Nanobody substitutions at a polar site on a Lacticaseibacillus epimerase

A mostly polar surface is a difficult site for a binder, because its groups are already well solvated and any water displaced must be repaid with well-placed hydrogen bonds, charge pairs or close packing. The site considered here, on a nucleoside-diphosphate-sugar epimerase from Lacticaseibacillus, combines a glutamine-rich stretch of helix, loops bearing aspartates and a tyrosine on a strand. The binder is a 114-residue nanobody (VHH). All structures and binding changes described here come from computational prediction, and none has been measured in the laboratory.

Target sequence: MKILVIGASGRVGQDLVQDLQAQGDYVVAASRHPQNLGDESLIIDLHAEVPALTTKLRGFDAVYFTAGSRGKDTIGTDLDGAIKTMQAAEAAGVHRYIMLSAAFALDRSKWNAPGIQSIKDYYIAKHYADVYLTQNTKLAYTILQPGTLVEAAATGTTTFAPEAGKNAIADVADVLAKLAHAGNTVGKVIIMHDGKTPIADAVAQV

Starting nanobody: QVQLVESGGGLVQAEGSLRLSCLVSGDIFAEAVLGWYRQAPGKQREFVARITKDGNTLYADSVRGRFTISKDNSKKTLYLQMGSLQPEDTAVYYCRLITKNSYWGQGTQVTVSS

Predicted complex (target, then binder):
């Protein structure tokens, strides 16, 4: 597949680009600045208007959105940037759209947890990006909602369940990379955390 | 601990042929996606060709029909057969081994004279 990764320079994005290439996909790594990532680099500004983003998104089989601002531009990048790329994907004729979100972004009853309260603006942004994707687009989407991201060694394992937990960044990227080729995940929202199920098996059982 | 060593570059006339080789040390060769990339002076690195562990190939449009990627798992060697060479093919050619980590060779110069 020819795949665009938006947010390719981030921690998850870098691992995702390499995992997709290892599966044999042709990967265009998109970011604000030229990168030596993927098979090809593409400069994307998430503050651009939808027509300009549409031009950048033409010709891809799938688009990943893994961009995040780490709290520095939550509205412009994490919320509006996500939604504009969904709109641009539809306008460009790209049907497969895979979103990196956060555990319980679509379930406000879980937001009292101190970890979520400490980053509530991020959760608000991801909530409405997830709502827009599921309710206001015709994209063949998958939303991955991992728990806390940690700098730990890859385990190769996971659990898909609506429970709190943590994830090694490399395991999140591993799951994401498999989603593009997993037709059973179209139209699904997946909450993941650390666990004992091999990632390939977990993805296959969705 | 993984090392990639390219060879077979050189000077060739237009319409000529070259065969590049990439010897890979380490046990991960057979399971990896393997590729060739090139970088002309003043340009960004560009994709040339790729082969998966199952033997599926992909080529850049600029080389399709002229270049053939192949591998020999027993010799841990990746090949690029380049035919109908043109001056635009002049570049440093890099082999790449792709797993969860990415490994690059040092590069070999290919120069196509008109």
């Amino acid at each position: 597949m020819k795949i665009l990764v938006i947010g390719a320079s981030g921690r998850v994005g870098q691992d995702l680009v390499q995992d997709l290439q290892a599966q044999g996909d042709y990967v265009v790594a998109a970011s604000r600045h030229p990168q030596n990532l993927g098979d090809e680099s593409l400069i994307i500004d998430l503050h651009a208007e939808v027509p300009a983003l549409t031009t950048k998104l033409r010709g891809f089989d799938a688009v990943y959105f893994t961009a995040g601002s780490r709290g520095k531009d939550t509205i412009g990048t994490d919320l509006d940037g996500a939604i504009k790329t969904m709109q641009a994907a539809e306008a460009a004729g790209v049907h497969r759209y895979i979103m990196l979100s956060a555990a319980f972004a679509l379930d406000r009853s879980k937001w009292n947890a101190p970890g979520i309260q400490s980053i509530k603006d991020y959760y608000i942004a991801k909530h409405y990006a997830d709502v827009y994707l599921t309710q206001n687009t015709k994209l063949a989407y998958t939303i991955l909602q991992p728990g806390t991201l940690v700098e730990a060694a890859a385990t190769g394992t996971t659990t898909f369940a609506p429970e709190a937990g943590k994830n090694a960044i490399a395991d999140v990227a591993d799951v994401l990379a498999k989603l593009a080729h997993a037709g059973n995940t179209v139209g699904k929202v997946i909450i993941m955390h650390d666990g004992k199920t091999p990632i390939a098996d977990a993805v296959a059982q969705v | 601990q993984v090392q990639l060593v390219e060879s077979g570059g050189g000077l060739v006339q237009a319409e000529g042929s070259l065969r590049l080789s990439c010897l890979v040390s380490g046990d991960i060769f057979a399971e990896a996606v393997l590729g060739w990339y090139r970088q002309a002076p003043g340009k960004q690195r560009e994709f040339v060709a790729r082969i998966t562990k199952d033997g599926n190939t992909l080529y850049a449009d600029s080389v399709r029909g002229r270049f053939t990627i192949s591998k020999d798992n027993s010799k841990k060697t990746l090949y690029l057969q380049m035919g109908s060479l043109q001056p635009e093919d002049t570049a440093v050619y890099y082999c790449r081994l792709i797993t969860k980590n990415s490994y690059w060779g040092q590069g070999t110069q290919v120069t196509v004279s008109s």

Residues are numbered sequentially along each chain, without an antibody numbering scheme. In the starting model, V33 in the nanobody's CDR1 rests against target A22. Framework Y37 hydrogen-bonds to target D39, while framework F47 and CDR2 L58 lie against target Y26. R50 in CDR2 forms a salt bridge with target D39 and a hydrogen bond to the backbone of D25. In CDR3, R96 hydrogen-bonds to target Q21, I98 lies against Q21 and A22, and K100 forms salt bridges with D19 and D174.

All substitutions are in the nanobody. Each design is made from, and compared with, the parent sequence, meaning the best sequence up to that point.

Design 1. I98Q+K100L is expected to be a weaker binder than the parent sequence. In CDR3, glutamine replaces the hydrophobic side chain that lies against target Q21 and A22, and leucine removes the charge that pairs with D19 and D174. The variant cannot be placed reliably on the target, so its contacts are unknown. Either loss could be responsible, and neither substitution is kept.

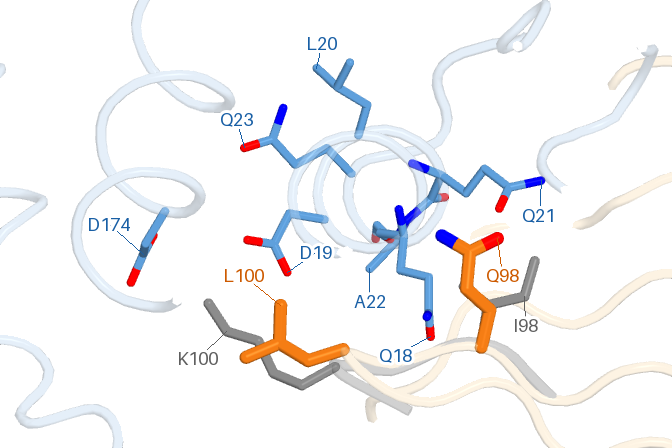
I98Q+K100L laid onto the parent's pose near target D19, Q21, A22 and D174, with old side chains in gray, new ones in orange and target residues in blue. These views use one predicted model apiece and draw its polar contacts as dashes; only those that persist from model to model count as bonds in the text.

Design 2. With K100N alone, the modelled interaction gets weaker, and no dependable pose emerges. Asparagine is polar but short and neutral, so it cannot reproduce the lysine's salt bridges with target D19 and D174. This suggests that the length and charge of lysine suit these carboxylates in the starting arrangement. K100 stays.

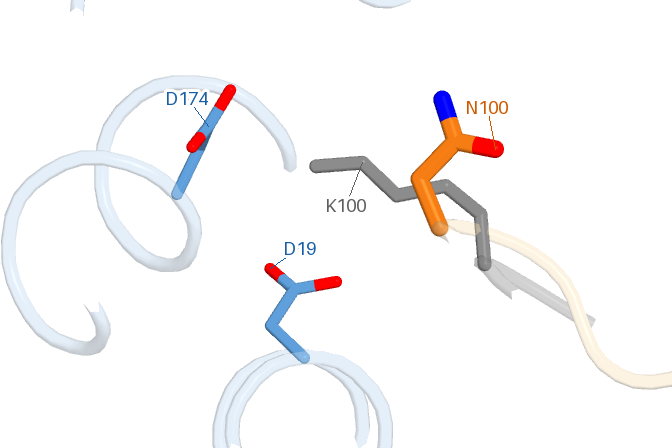
K100N beside target D19 and D174.

Design 3. T52V+K100N+S102R is computed to be unfavorable. In the parent, CDR2 T52 only grazes target G24, and CDR3 S102 only grazes Q18. The lysine's salt bridges are again given up, and an arginine two positions along does not make good the loss. With the binding mode uncertain, the separate effects of T52V and S102R cannot be read, and the parent sequence is unchanged.

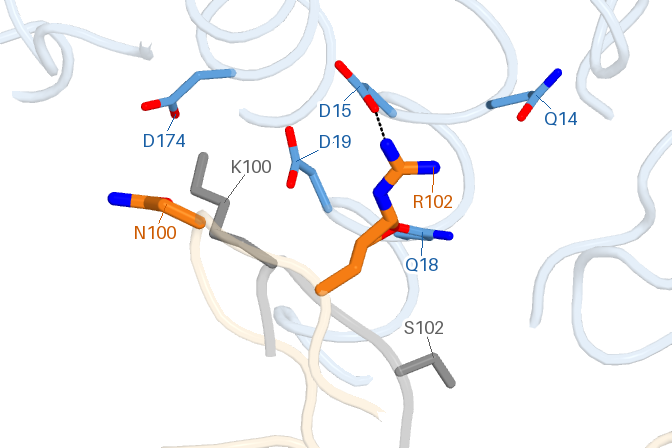
K100N and S102R with target Q14, D15, Q18, D19 and D174.

Design 4. The combination R50S+I98V+S102E gives a weaker modelled interaction. Serine lacks the charge and reach with which R50 engages target D39 and the D25 backbone. Valine trims the side chain lying against Q21 and A22, and glutamate adds negative charge near Q18, which neighbors the acidic D19. Any of these could contribute, but the prediction settles on no clear pose, and the set is dropped.

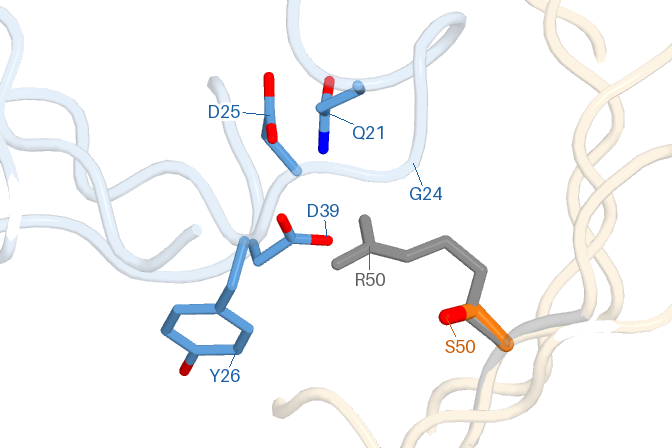
R50S laid onto the parent's pose, with target Q21, D25, Y26 and D39.

Design 5. R96L+S102G is expected to be a much weaker binder. Leucine cannot donate the hydrogen bond that CDR3 R96 gives to target Q21, while glycine removes a hydroxyl near Q18 and may loosen the loop. The lost hydrogen bond is a plausible cause, although R96L is not tested alone and the variant's position on the target is unresolved. Both original residues remain.

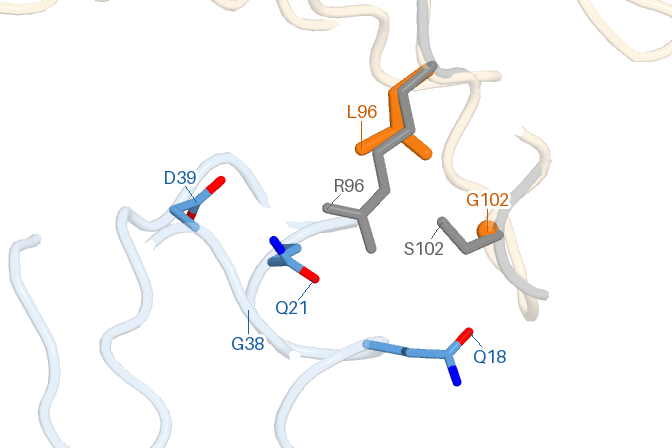
R96L+S102G laid onto the parent's pose, with target Q18, Q21 and D39.

Design 6. For V33H+T99W, the modelled interaction gets much weaker. Both substitutions bring aromatic rings toward the target helix, where CDR1 V33 rests against A22 and CDR3 T99 merely brushes Q18 and A22. Crowding is a reasonable inference, but there is no trustworthy pose to show whether either ring clashes. The pair is discarded.

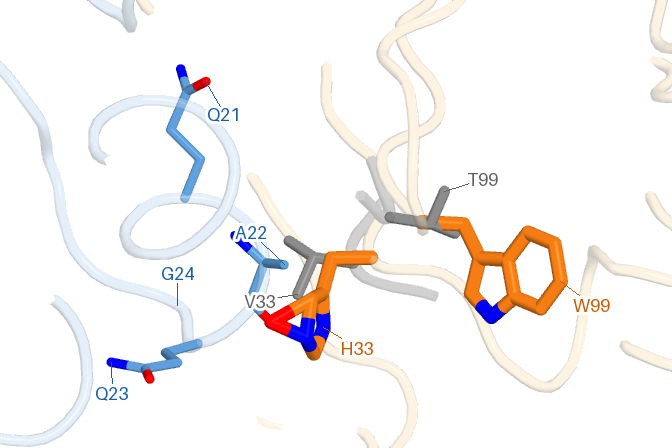
V33H+T99W near target Q21, A22, Q23 and G24.

Design 7. R50L is computed to be strongly unfavorable, and the complex is no longer predicted with confidence. Leucine offers neither a positive charge for target D39 nor a donor for the D25 backbone. Because this is a single substitution, the loss can be assigned to position 50, where a hydrocarbon side chain apparently cannot stand in for the guanidinium group. R50 is retained.

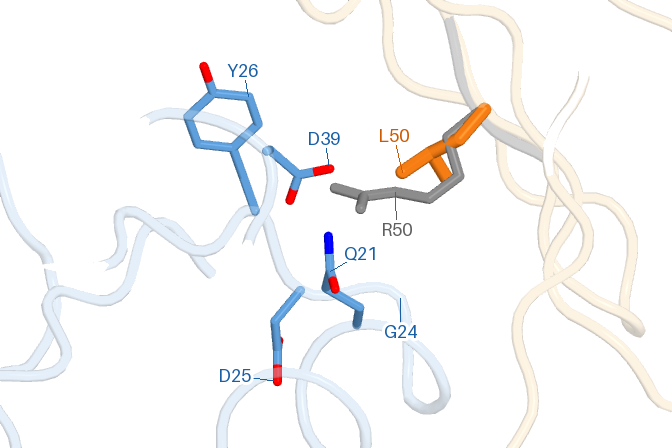
R50L laid onto the parent's pose, facing target G24, D25, Y26 and D39.

Design 8. T52N+N56K is expected to bind more weakly than the parent sequence. Both positions are in CDR2, where T52 makes only glancing contact with target G24 and N56 has no persistent partner. The variant yields no reliable pose, and the parent's contacts do not explain the decline. Neither substitution is carried forward.

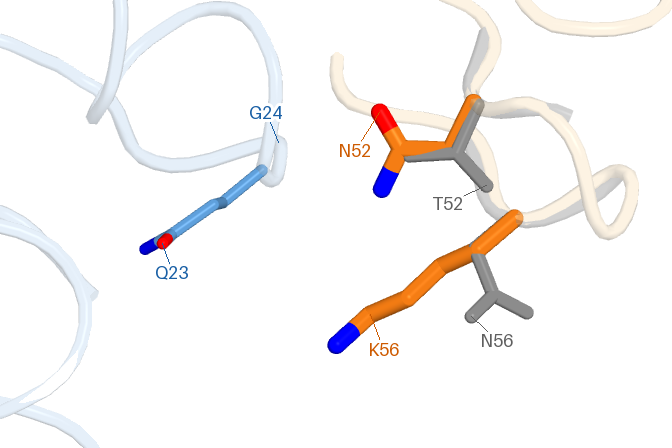
T52N+N56K laid onto the parent's pose, near target Q23 and G24.

Design 9. The modelled interaction gets weaker with T52A+I98V+K100R. These are fairly conservative changes: the side chains near target G24 and against Q21 and A22 become smaller, and the positive charge facing D19 and D174 is preserved. Arginine may fit those carboxylates less well than lysine, or the trimmed packing may be at fault. The uncertain pose does not separate these possibilities, and the parent stands.

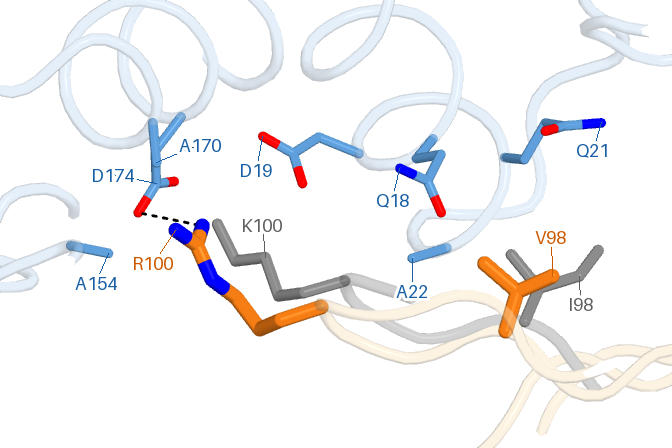
K100R and I98V with target D19, Q21, A22 and D174.

Design 10. R50W+T99K+S102A is expected to be a far weaker binder. Tryptophan is bulky and neutral and cannot form the salt bridge with target D39, while the other substitutions alter CDR3 residues at the fringe of Q18 and A22. No convincing pose is obtained. Given design 7, loss of R50 may be explanation enough, and the set is not adopted.

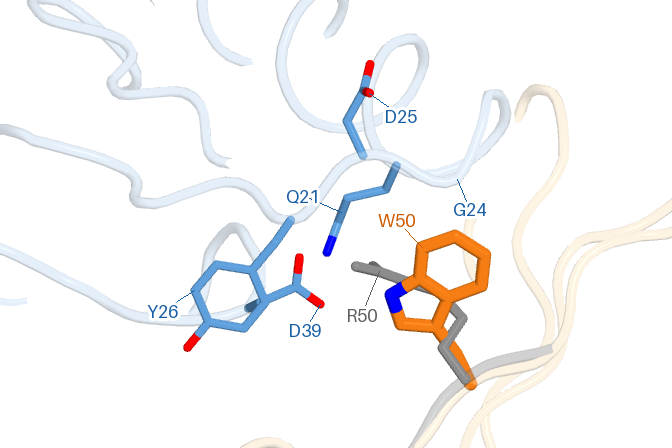
R50W laid onto the parent's pose, with target Q21, D25, Y26 and D39.

Design 11. V33A is expected to be a stronger binder. The smaller CDR1 side chain still rests against target A22, and new packing appears elsewhere, between nanobody F47 and target D39 and between nanobody R50 and target Q21. Removing the valine's methyl groups plausibly lets the nanobody sit closer to the helix. This design becomes the parent sequence.

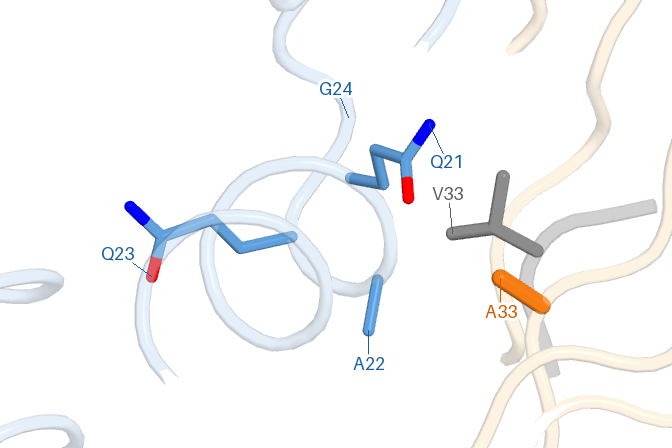
V33A beside target Q21, A22, Q23 and G24.

Design 12. With D54E+N101R, the modelled interaction gets stronger. Position 54 in CDR2 has no lasting contact before or after, and R101 in CDR3 only skims target Q18, as the asparagine did. Elsewhere, R50 gains a hydrogen bond to the backbone of target Q21, while I98 stops packing against Q21. The benefit may come indirectly from this small rearrangement, and it cannot be credited to either substitution alone. Both join the parent sequence.

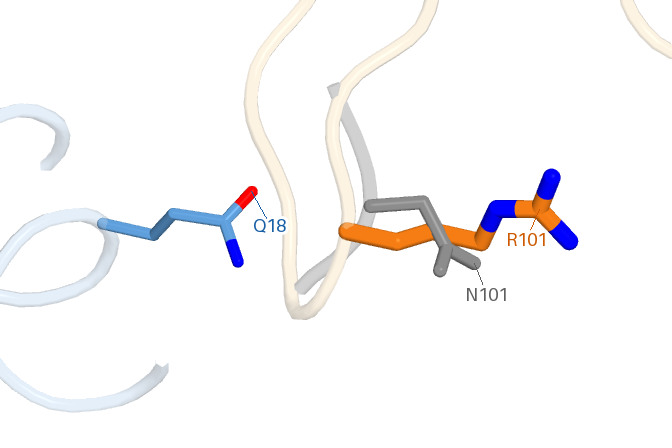
N101R beside target Q18.

Design 13. A30S+N56S+T99S is computed to be favorable. These positions lie in CDR1, CDR2 and CDR3 respectively, and none is in stable contact with the target in either the current parent or the variant. The only contact change is the loss of the salt bridge between nanobody K100 and target D19. The contacts therefore do not explain the gain, though they suggest that this bridge is dispensable here. All three serines are carried forward.

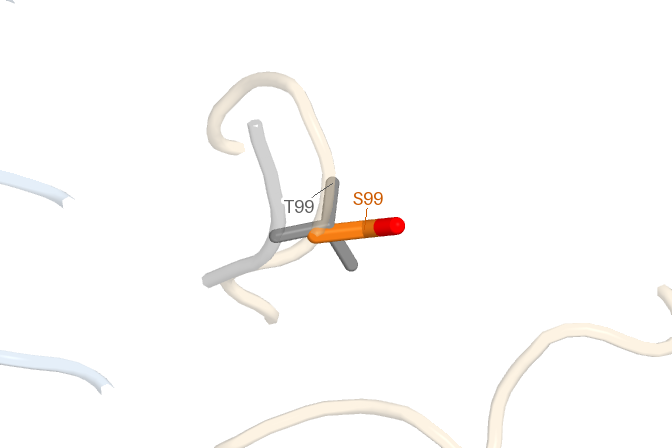
T99S, with no target residue close enough to be drawn.

Design 14. A33V, which restores the starting residue, makes the modelled interaction much weaker. Valine still rests against target A22. Nanobody I98 regains its packing with Q21 and R101 gains a backbone hydrogen bond to Q18, but R50 loses both its packing against Q21 and its hydrogen bond to that residue's backbone. Together with design 11, this suggests that bulk at position 33 holds R50 away from the helix, at a cost the new contacts do not repay. A33 is kept.

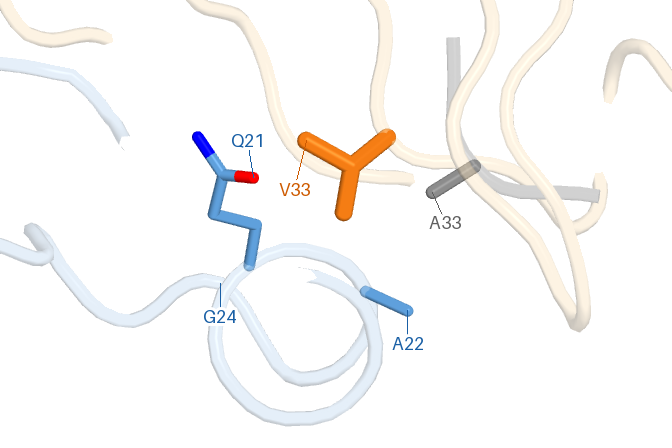
A33V with target Q21, A22 and G24.

Design 15. I98T+R101K is expected to be a much weaker binder. In the current parent I98 lies against target Q18, and threonine keeps that contact with a smaller, more polar side chain. K101, like the arginine, only brushes Q18. Away from the substituted positions, R50 again loses its hydrogen bond to the Q21 backbone, which may account for the decline. Which substitution causes this is unknown, and both are set aside.

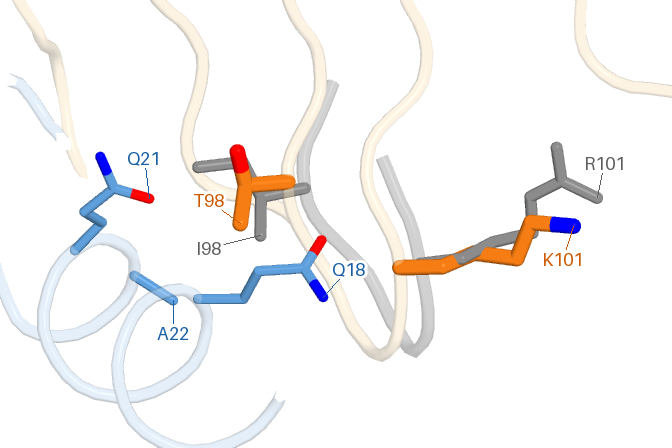
I98T+R101K with target Q18, Q21 and A22.

Design 16. A33L+R50E is computed to be highly unfavorable. Leucine adds bulk opposite target A22. Glutamate would put a negative charge next to D39, and it cannot replace the arginine's hydrogen bonds to the backbones of Q21 and D25. The variant has no well-defined pose, and earlier single substitutions give reason to suspect both positions. The parent sequence is retained.

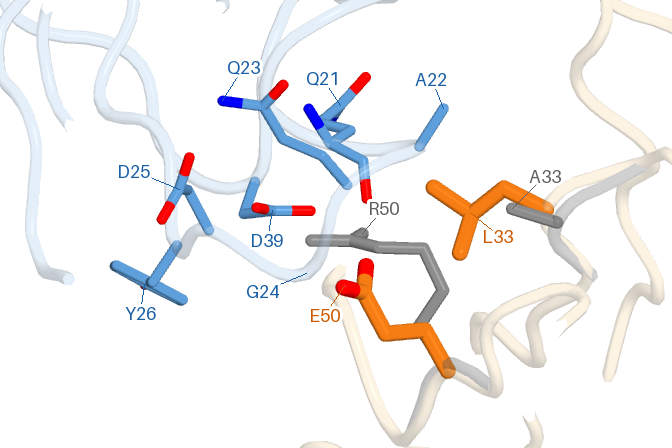
A33L+R50E laid onto the parent's pose, with target Q21, A22, D25 and D39.

Design 17. With T52Y+L58Y, the modelled interaction gets far weaker. In the parent's CDR2, T52 lightly contacts target A22, Q23 and G24, and L58 lies against Y26. A tyrosine could in principle stack with Y26, but the prediction gives no credible arrangement. One or both rings may be too large for the available space, and neither is kept.

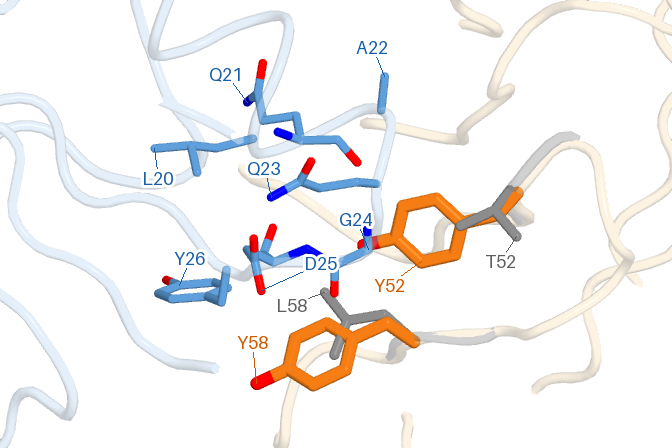
T52Y+L58Y laid onto the parent's pose, with target A22, Q23, G24 and Y26.

The best sequence overall is that of design 13, which carries A30S+V33A+D54E+N56S+T99S+N101R. It is expected to be a much stronger binder than the starting nanobody, and its interface is predicted with confidence.

Final nanobody: QVQLVESGGGLVQAEGSLRLSCLVSGDIFSEAALGWYRQAPGKQREFVARITKEGSTLYADSVRGRFTISKDNSKKTLYLQMGSLQPEDTAVYYCRLISKRSYWGQGTQVTVSS

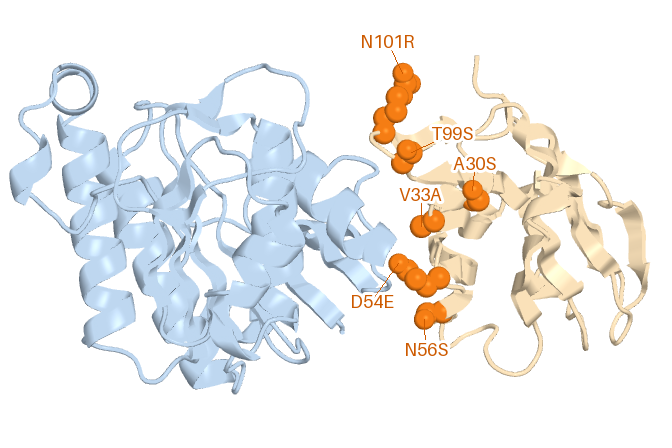
The whole final complex, with the target in pale blue, the nanobody in pale orange and the side chains that differ from the start as orange spheres.

Against this target, the predictions most clearly favor arginine at nanobody position 50 and a small side chain at position 33. R50 pairs with target D39, hydrogen-bonds to the backbones of Q21 and D25, and lies against Q21, while A33 meets A22 and appears to leave room for that approach. The final model also uses the hydroxyl of nanobody Y37 for target D39, the ring of F47 against Y26 and D39, and the aliphatic L58 against Y26, although Y37 and F47 are never varied. Along the helix, R96 donates a hydrogen bond to target Q21, the hydrophobic I98 rests on Q18, and the small, polar S102 hydrogen-bonds to Q18 through both side chain and backbone. Support for these CDR3 residues and L58 comes only from combined substitutions. Lysine is favored at position 100 in the starting sequence, but its salt bridges are not among the final model's main contacts. The predictions argue against neutral or acidic replacements for R50, side chains larger than alanine at position 33 and, less certainly, added aromatic bulk at positions 52, 58 and 99.